Designing a nanobody against the chaperone NapD

The target is NapD from Alphaproteobacteria: MSISSLVMHVRPEAIDAVTVALGEFEGVELHAVTEDSRLVVTVDQPDNRKASDTLTRLQGLSGVLNASLIYNYFEPDTDAKEEGDDSL

The starting nanobody, numbered sequentially along its chain: QVQLVESGGGLVQSGDSLRLSCTASGRLSDYLEMGWYRQAPGKRRELVADIDINGGTLYADSVKGRFTISRDNTKDTVYLQMNSLKPEDTAVYYCNALAMADYRDYWGKGTQVTVSS

Modelled complex:
């Protein structure tokens, strides 16, 4: 399981088109659109390779100036048994 | 409440340098990004330089090589070093912070930079 948080910088005139395009991506969720054409987005994918592919595709959308990976959480999908745990 | 205080603006001549400072309330680690935007009369506000929580930077093409954004986490301050200033850089410069807790933008009041030829 791979969850990535990123900030996308988008041309102002492309915000609507990019927002619509984000809806076509599996595992991609828009959390905020800021006043100056930035999108806060999460990418939830099965593994880091799929997450990286998704990021590359997001960076390639028309009107996207930059997509910066801010935080990545990766949990391997298995070692035998894995239980929920109270972590810090 | 996020508060941003800018300083360092002024009137300078073409070719001069200025350094802008923006001090944030709270810690810089509370923000996904901080940066500088500018707005000249009759134009929309545009990104100048941005620095994210991991230290990654982004610059507008018009300022690359001349401006440098940096931060000092011990002073909760972000700096914009502006070298080789041109009349085209004349604008109000705004500090921006994108808060991690609520994903909202916060803006300073702006500081005027005027570059005479």
């Amino acid at each position: 399981m791979s969850i990535s948080s990123l900030v996308m910088h988008v041309r102002p005139e492309a915000i609507d088109a990019v927002t619509v395009a984000l809806g076509e991506f599996e595992g991609v969720e828009l959390h905020a659109v800021t006043e100056d054409s930035r999108l806060v987005v999460t990418v939830d994918q099965p593994d880091n390779r799929k997450a990286s592919d998704t990021l590359t595709r997001l960076q390639g959308l028309s009107g996207v100036l930059n997509a910066s990976l801010i935080y990545n959480y990766f949990e391997p999908d298995t070692d035998a048994k894995e239980e929920g745990d109270d972590s810090l | 409440q996020v508060q941003l205080v800018e300083s360092g603006g002024g009137l300078v001549q073409s070719g001069d340098s200025l350094r802008l400072s923006c001090t944030a309330s709270g810690r810089l680690s509370d923000y996904l990004e901080m940066g500088w935007y500018r707005q000249a009369p009759g134009k929309r506000r545009e990104l100048v330089a941005d620095i994210d929580i991991n230290g990654g930077t982004l610059y507008a093409d018009s300022v690359k090589g001349r401006f440098t954004i940096s931060r000092d986490n011990t002073k909760d301050t972000v700096y914009l070093q502006m070298n080789s200033l041109k009349p085209e850089d004349t604008a109000v410069y705004y500090c921006n912070a994108l808060a991690m807790a609520d994903y909202r933008d916060y803006w300073g009041k702006g500081t005027q930079v005027t570059v005479s030829s």

All structures here, and all gains, losses and ties, are computed rather than measured.

Problem: What does p.Asp50Trp do in CDR2 of the starting binder?

Solution: The predicted effect is negative. Asp50 rests against the target's His9, whereas the tryptophan variant cannot be placed reliably on the target. The large ring may not fit, but there are no dependable contacts to confirm this. The starting design remains the running best.

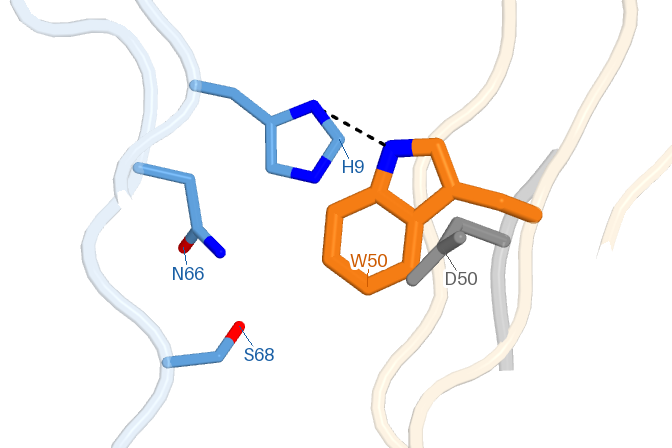
The p.Asp50Trp site near target His9, Asn66 and Ser68, with the old side chain gray, the new one orange and target residues blue. Dashes in these pictures mark polar contacts in a single prediction; the text goes by what most predictions agree on, which may be fewer bonds.

Problem: How does p.Tyr103Ile fare in CDR3?

Solution: This variant is predicted to bind worse and is dropped. Tyr103 lies against His31 and Val40 on the target's strands. Isoleucine, which branches close to the backbone, may suit that surface poorly, although the modelled complex is too uncertain to tell.

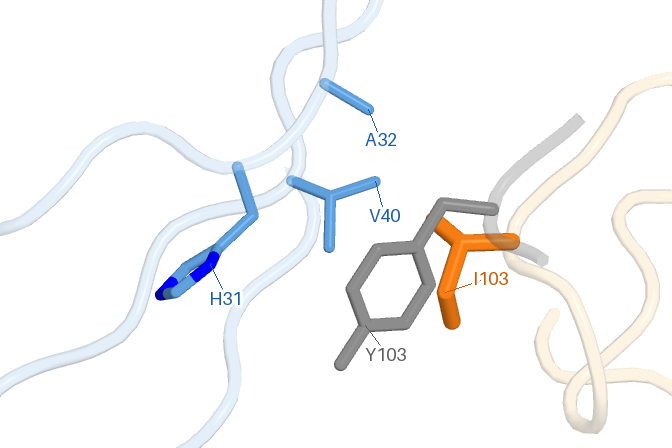
The p.Tyr103Ile site with target His31, Ala32 and Val40.

Problem: What follows from p.Leu32Phe in CDR1?

Solution: Predicted affinity increases. Leu32 touches only the target's Ile70, while phenylalanine also reaches Val7 and Val40, and the binder's Tyr103 gains contact with target Ala32. The broader ring probably covers more of this hydrophobic patch. The variant becomes the running best.

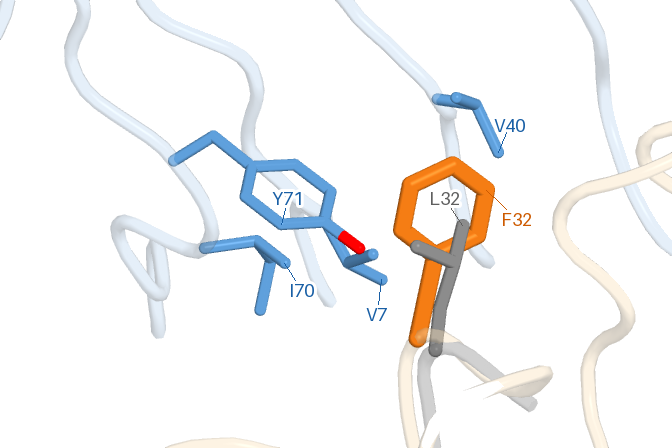
The p.Leu32Phe site with target Val7, Val40, Ile70 and Tyr71.

Problem: How does p.Asp105Ser in CDR3 affect the interface?

Solution: Predicted affinity rises sharply, and Ser105 is carried forward. Asp105 touches target Thr34 and forms a salt bridge with Arg38, but it also sits near the like charges of Glu35 and Asp36. Serine instead hydrogen-bonds to Asp36. The binder's Asp50 now pairs with Arg38, its Leu98 touches that arginine and its Glu33 settles against His9, although its Arg45 loses a salt bridge to Glu35. Relief of repulsion at the acidic loop plausibly contributes to the gain.

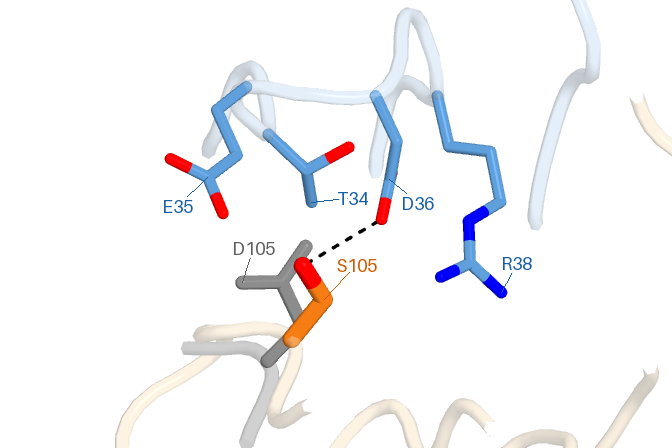
The p.Asp105Ser site with target Thr34, Glu35, Asp36 and Arg38.

Problem: What happens with the larger ring of p.Tyr103Trp?

Solution: Predicted affinity decreases, so tyrosine stays. Both rings touch the target's His31, Ala32 and Val40. The added bulk finds no new partner, and the contacts do not explain the loss.

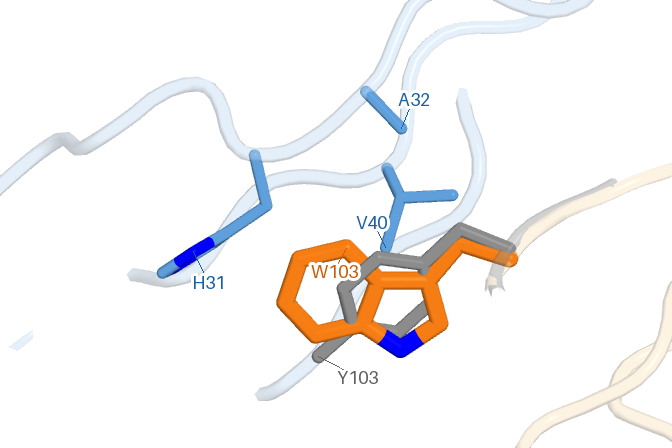
The p.Tyr103Trp site with target His31, Ala32 and Val40.

Problem: What comes of lengthening an acidic side chain with p.Asp50Glu?

Solution: The predicted effect is negative, and Asp50 is retained. Glutamate keeps the contact with target His9 and the salt bridge to Arg38, and adds a hydrogen bond to His9. However, the binder's Glu33 no longer packs against that histidine. The longer chain may disturb a closely fitted polar cluster.

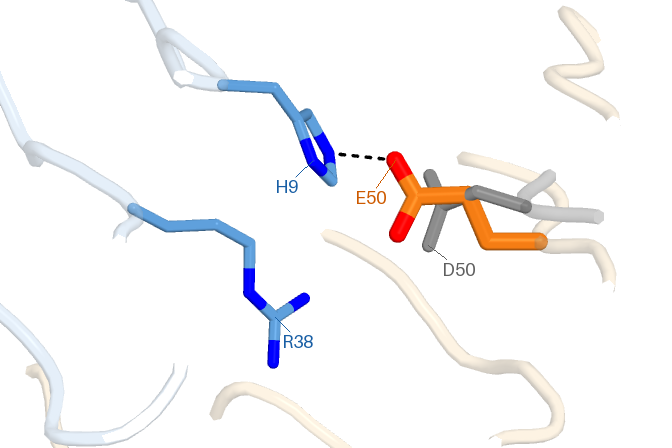
The p.Asp50Glu site with target His9 and Arg38.

Problem: How does p.Leu58Thr + p.Tyr103Thr, in CDR2 and CDR3, compare with the running best?

Solution: The pair is predicted to bind far worse and is discarded. Leu58 lies against target His9 and Asn66, but Thr58 only grazes Asn66. Thr103 keeps Ala32 and Val40 while losing His31, and the binder's Asp50 lets go of both His9 and Arg38. The shorter side chains appear to cover too little surface, though neither can be blamed alone.

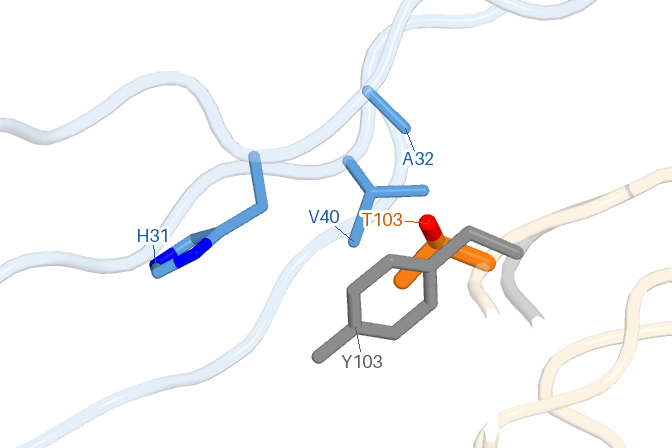
The p.Tyr103Thr site with target His31, Ala32 and Val40.

Problem: What is the effect of p.Leu58Tyr?

Solution: Predicted affinity falls, so Leu58 stays. Tyrosine keeps leucine's contact with target Asn66 but leaves His9, which now hydrogen-bonds to the binder's Asp50. That bond apparently does not make up for the lost packing.

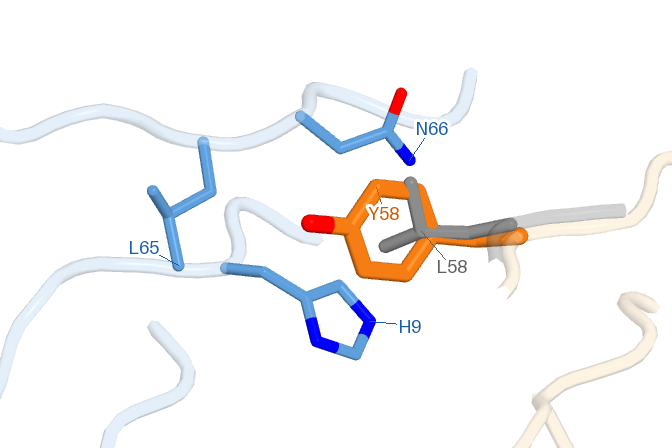
The p.Leu58Tyr site with target His9, Leu65 and Asn66.

Problem: What does a positive charge do in p.Ser105Lys?

Solution: Predicted affinity decreases steeply, and serine is kept. In place of serine's hydrogen bond, lysine forms a salt bridge with target Asp36 and packs against it and Thr34, but it also approaches the positive Arg38. The binder's Tyr37 gains a hydrogen bond to Asp36, while its Glu33 loses packing against Val7 and His9 and its Asp50 leaves His9. With both charges nearby on the target, either charge at binder position 105 seems to meet repulsion.

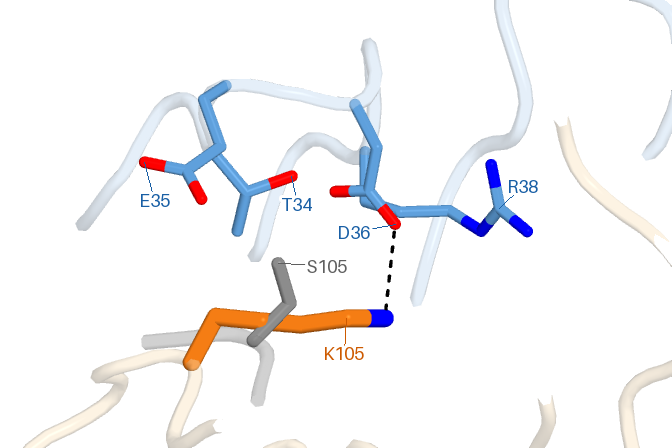
The p.Ser105Lys site with target Thr34, Glu35, Asp36 and Arg38.

Problem: Does removing a charge with p.Asp52Asn in CDR2 matter?

Solution: Predicted affinity is essentially unchanged, and the running best keeps Asp52. Both side chains rest against the target's Ile70, a contact that seems indifferent to the charge.

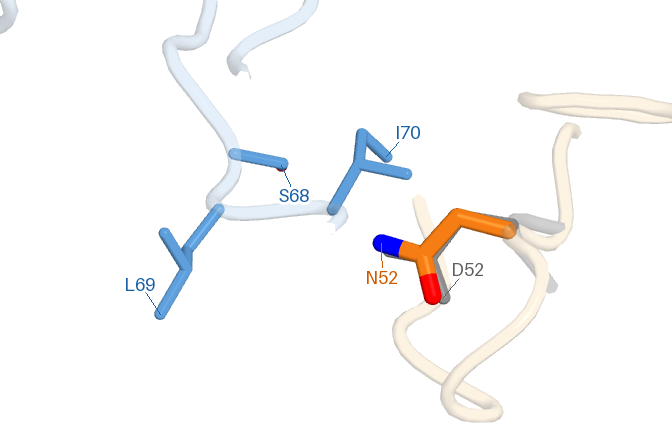
The p.Asp52Asn site with target Ser68, Leu69 and Ile70.

Problem: How does p.Ser105His perform?

Solution: The predicted effect is strongly negative, so Ser105 remains. Histidine trades the hydrogen bond to target Asp36 for one to Thr34 and leans on Glu35 and Asp36. The binder's Ile53 and Leu98 gain contacts with Ile70 and Thr34, respectively, but its Glu33 loses packing against Val7 and His9, and its Leu58 leaves Asn66. As with lysine, a larger side chain here may shift the whole binder.

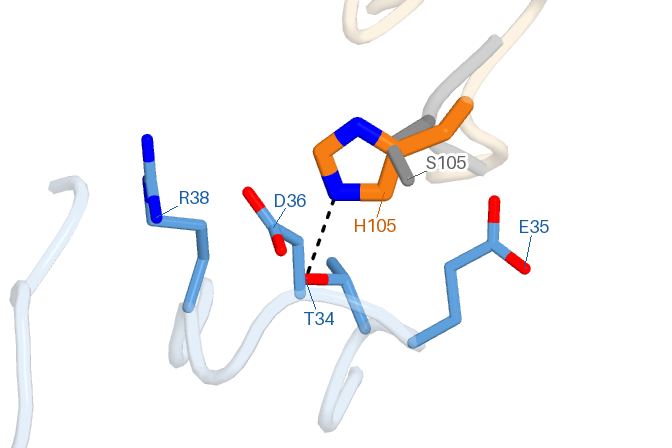
The p.Ser105His site with target Thr34, Glu35, Asp36 and Arg38.

Problem: What results from the charge reversal p.Glu33Arg in CDR1?

Solution: The variant is predicted to bind much worse and is set aside. Glu33 packs against target Val7 and His9, hydrogen-bonds to His9 and forms a salt bridge with Arg38. With arginine, no trustworthy binding arrangement emerges. A likely cause is that repulsion from Arg38 replaces attraction.

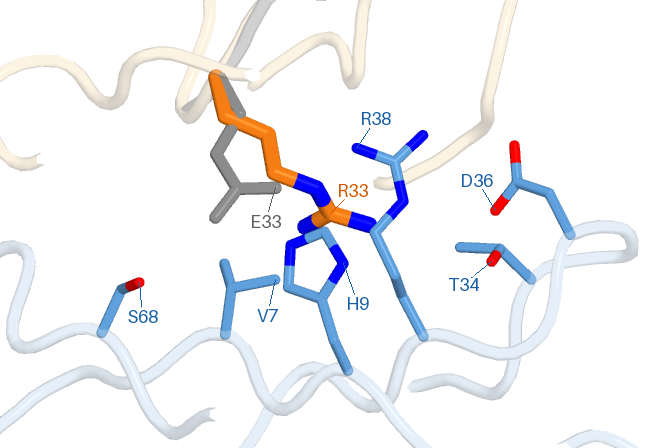
The p.Glu33Arg variant laid onto the earlier design's pose, with target Val7, His9, Thr34, Asp36, Arg38 and Ser68.

Problem: What does p.Leu98Glu do in CDR3?

Solution: Predicted affinity falls a long way, and leucine stays. Leu98 nestles against target Val7 and Arg38, while the glutamate variant's placement is uncertain. Although an acid could in principle pair with Arg38, burying a charge beside Val7 is probably costly.

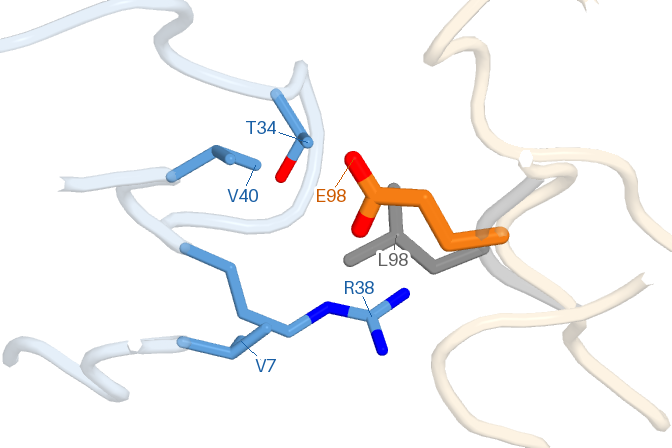
The p.Leu98Glu variant laid onto the earlier design's pose, with target Val7, Thr34, Arg38 and Val40.

Problem: How does p.Phe32Val + p.Leu58Met turn out?

Solution: Predicted affinity decreases, and neither substitution is kept. Val32 holds target Ile70 but gives up Val7 and Val40, while Met58 touches His9 and Asn66 as leucine does. The binder's Glu33 and Asp50 both lose packing against His9. Reduced hydrophobic coverage at position 32 is a plausible cause, but this variant does not isolate it.

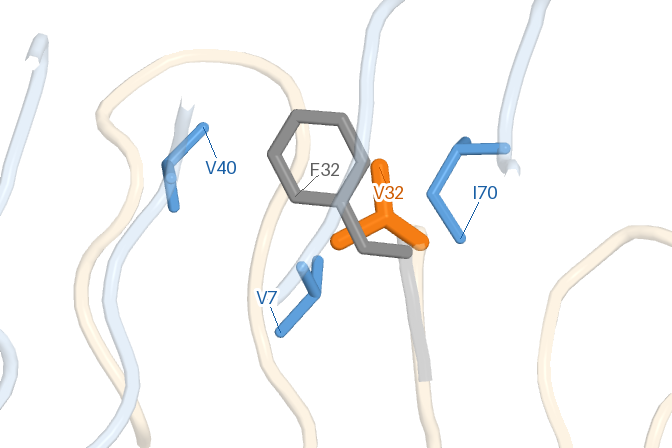
The p.Phe32Val site with target Val7, Val40 and Ile70.

Problem: What is the outcome of p.Tyr103Leu?

Solution: Predicted affinity rises, making this the running best. Leucine keeps tyrosine's contacts with target His31 and Ala32 and loses Val40, so the contacts alone do not explain the gain. Given the earlier isoleucine result, exact shape may matter more than hydrophobicity alone.

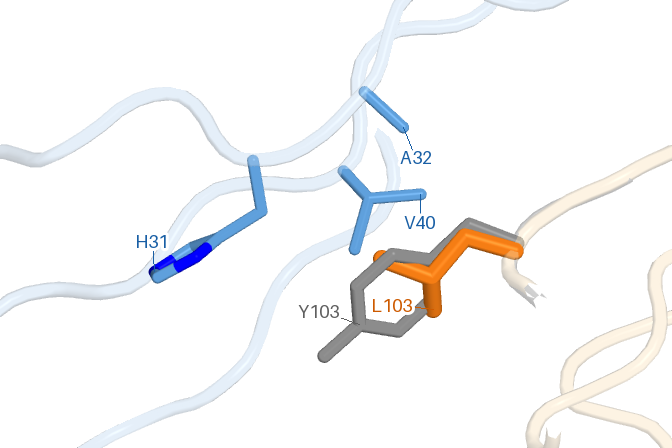
The p.Tyr103Leu site with target His31, Ala32 and Val40.

Problem: What does p.Leu58Phe + p.Met100Glu, in CDR2 and CDR3, do?

Solution: The pair is predicted to bind better, and both substitutions are carried forward. Phe58 keeps target His9 and Asn66 and adds Leu65. Met100 has no consistent partner, whereas Glu100 packs against target Tyr71 and hydrogen-bonds to it. The binder's Leu103 also reaches Val40. Either substitution, or both, could account for the gain.

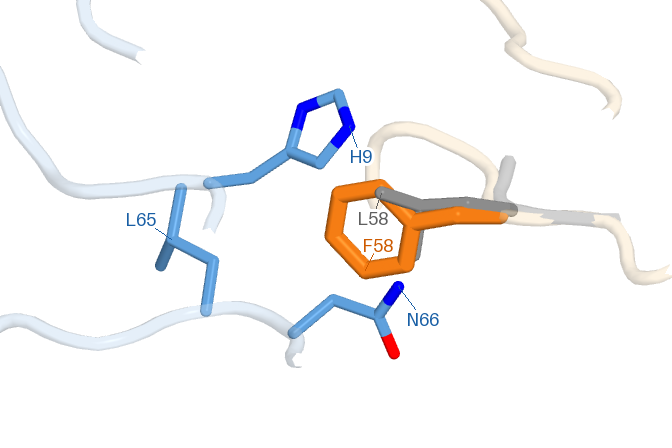
The p.Leu58Phe site with target His9, Leu65 and Asn66.

The best design overall carries p.Leu32Phe + p.Leu58Phe + p.Met100Glu + p.Tyr103Leu + p.Asp105Ser. It has a confidently modelled interface and is predicted to bind far better than the start.

Its sequence is: QVQLVESGGGLVQSGDSLRLSCTASGRLSDYFEMGWYRQAPGKRRELVADIDINGGTFYADSVKGRFTISRDNTKDTVYLQMNSLKPEDTAVYYCNALAEADLRSYWGKGTQVTVSS

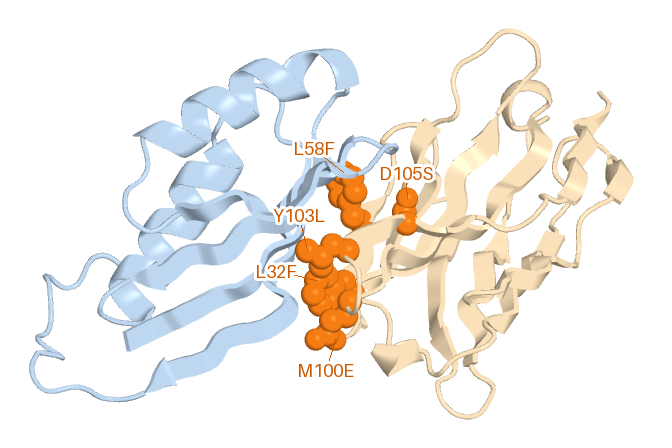
The whole final complex, with the target pale blue, the binder pale orange and side chains that differ from the start as orange spheres.

Against NapD, the predictions favor hydrophobic cover for the target's strands: binder Phe32 over Val7, Ile70 and Tyr71, Leu98 against Val7 and Arg38, and Leu103 over His31, Ala32 and Val40. They favor the acidic Glu33 and the short, acidic Asp50 facing target His9 and Arg38, and a small, neutral hydrogen-bonding residue, serine, at 105 beside target Asp36. Binder Phe58 and Glu100 extend the interface, but are supported only as a pair. Position 52 accepts aspartate or asparagine.

The predictions argue against charge or bulk at binder position 105, arginine at 33, glutamate at 98, larger residues at 50, tyrosine at 58, and isoleucine or tryptophan at 103. A new hydrogen bond or salt bridge tends not to pay when packing around the target's His9 is lost with it.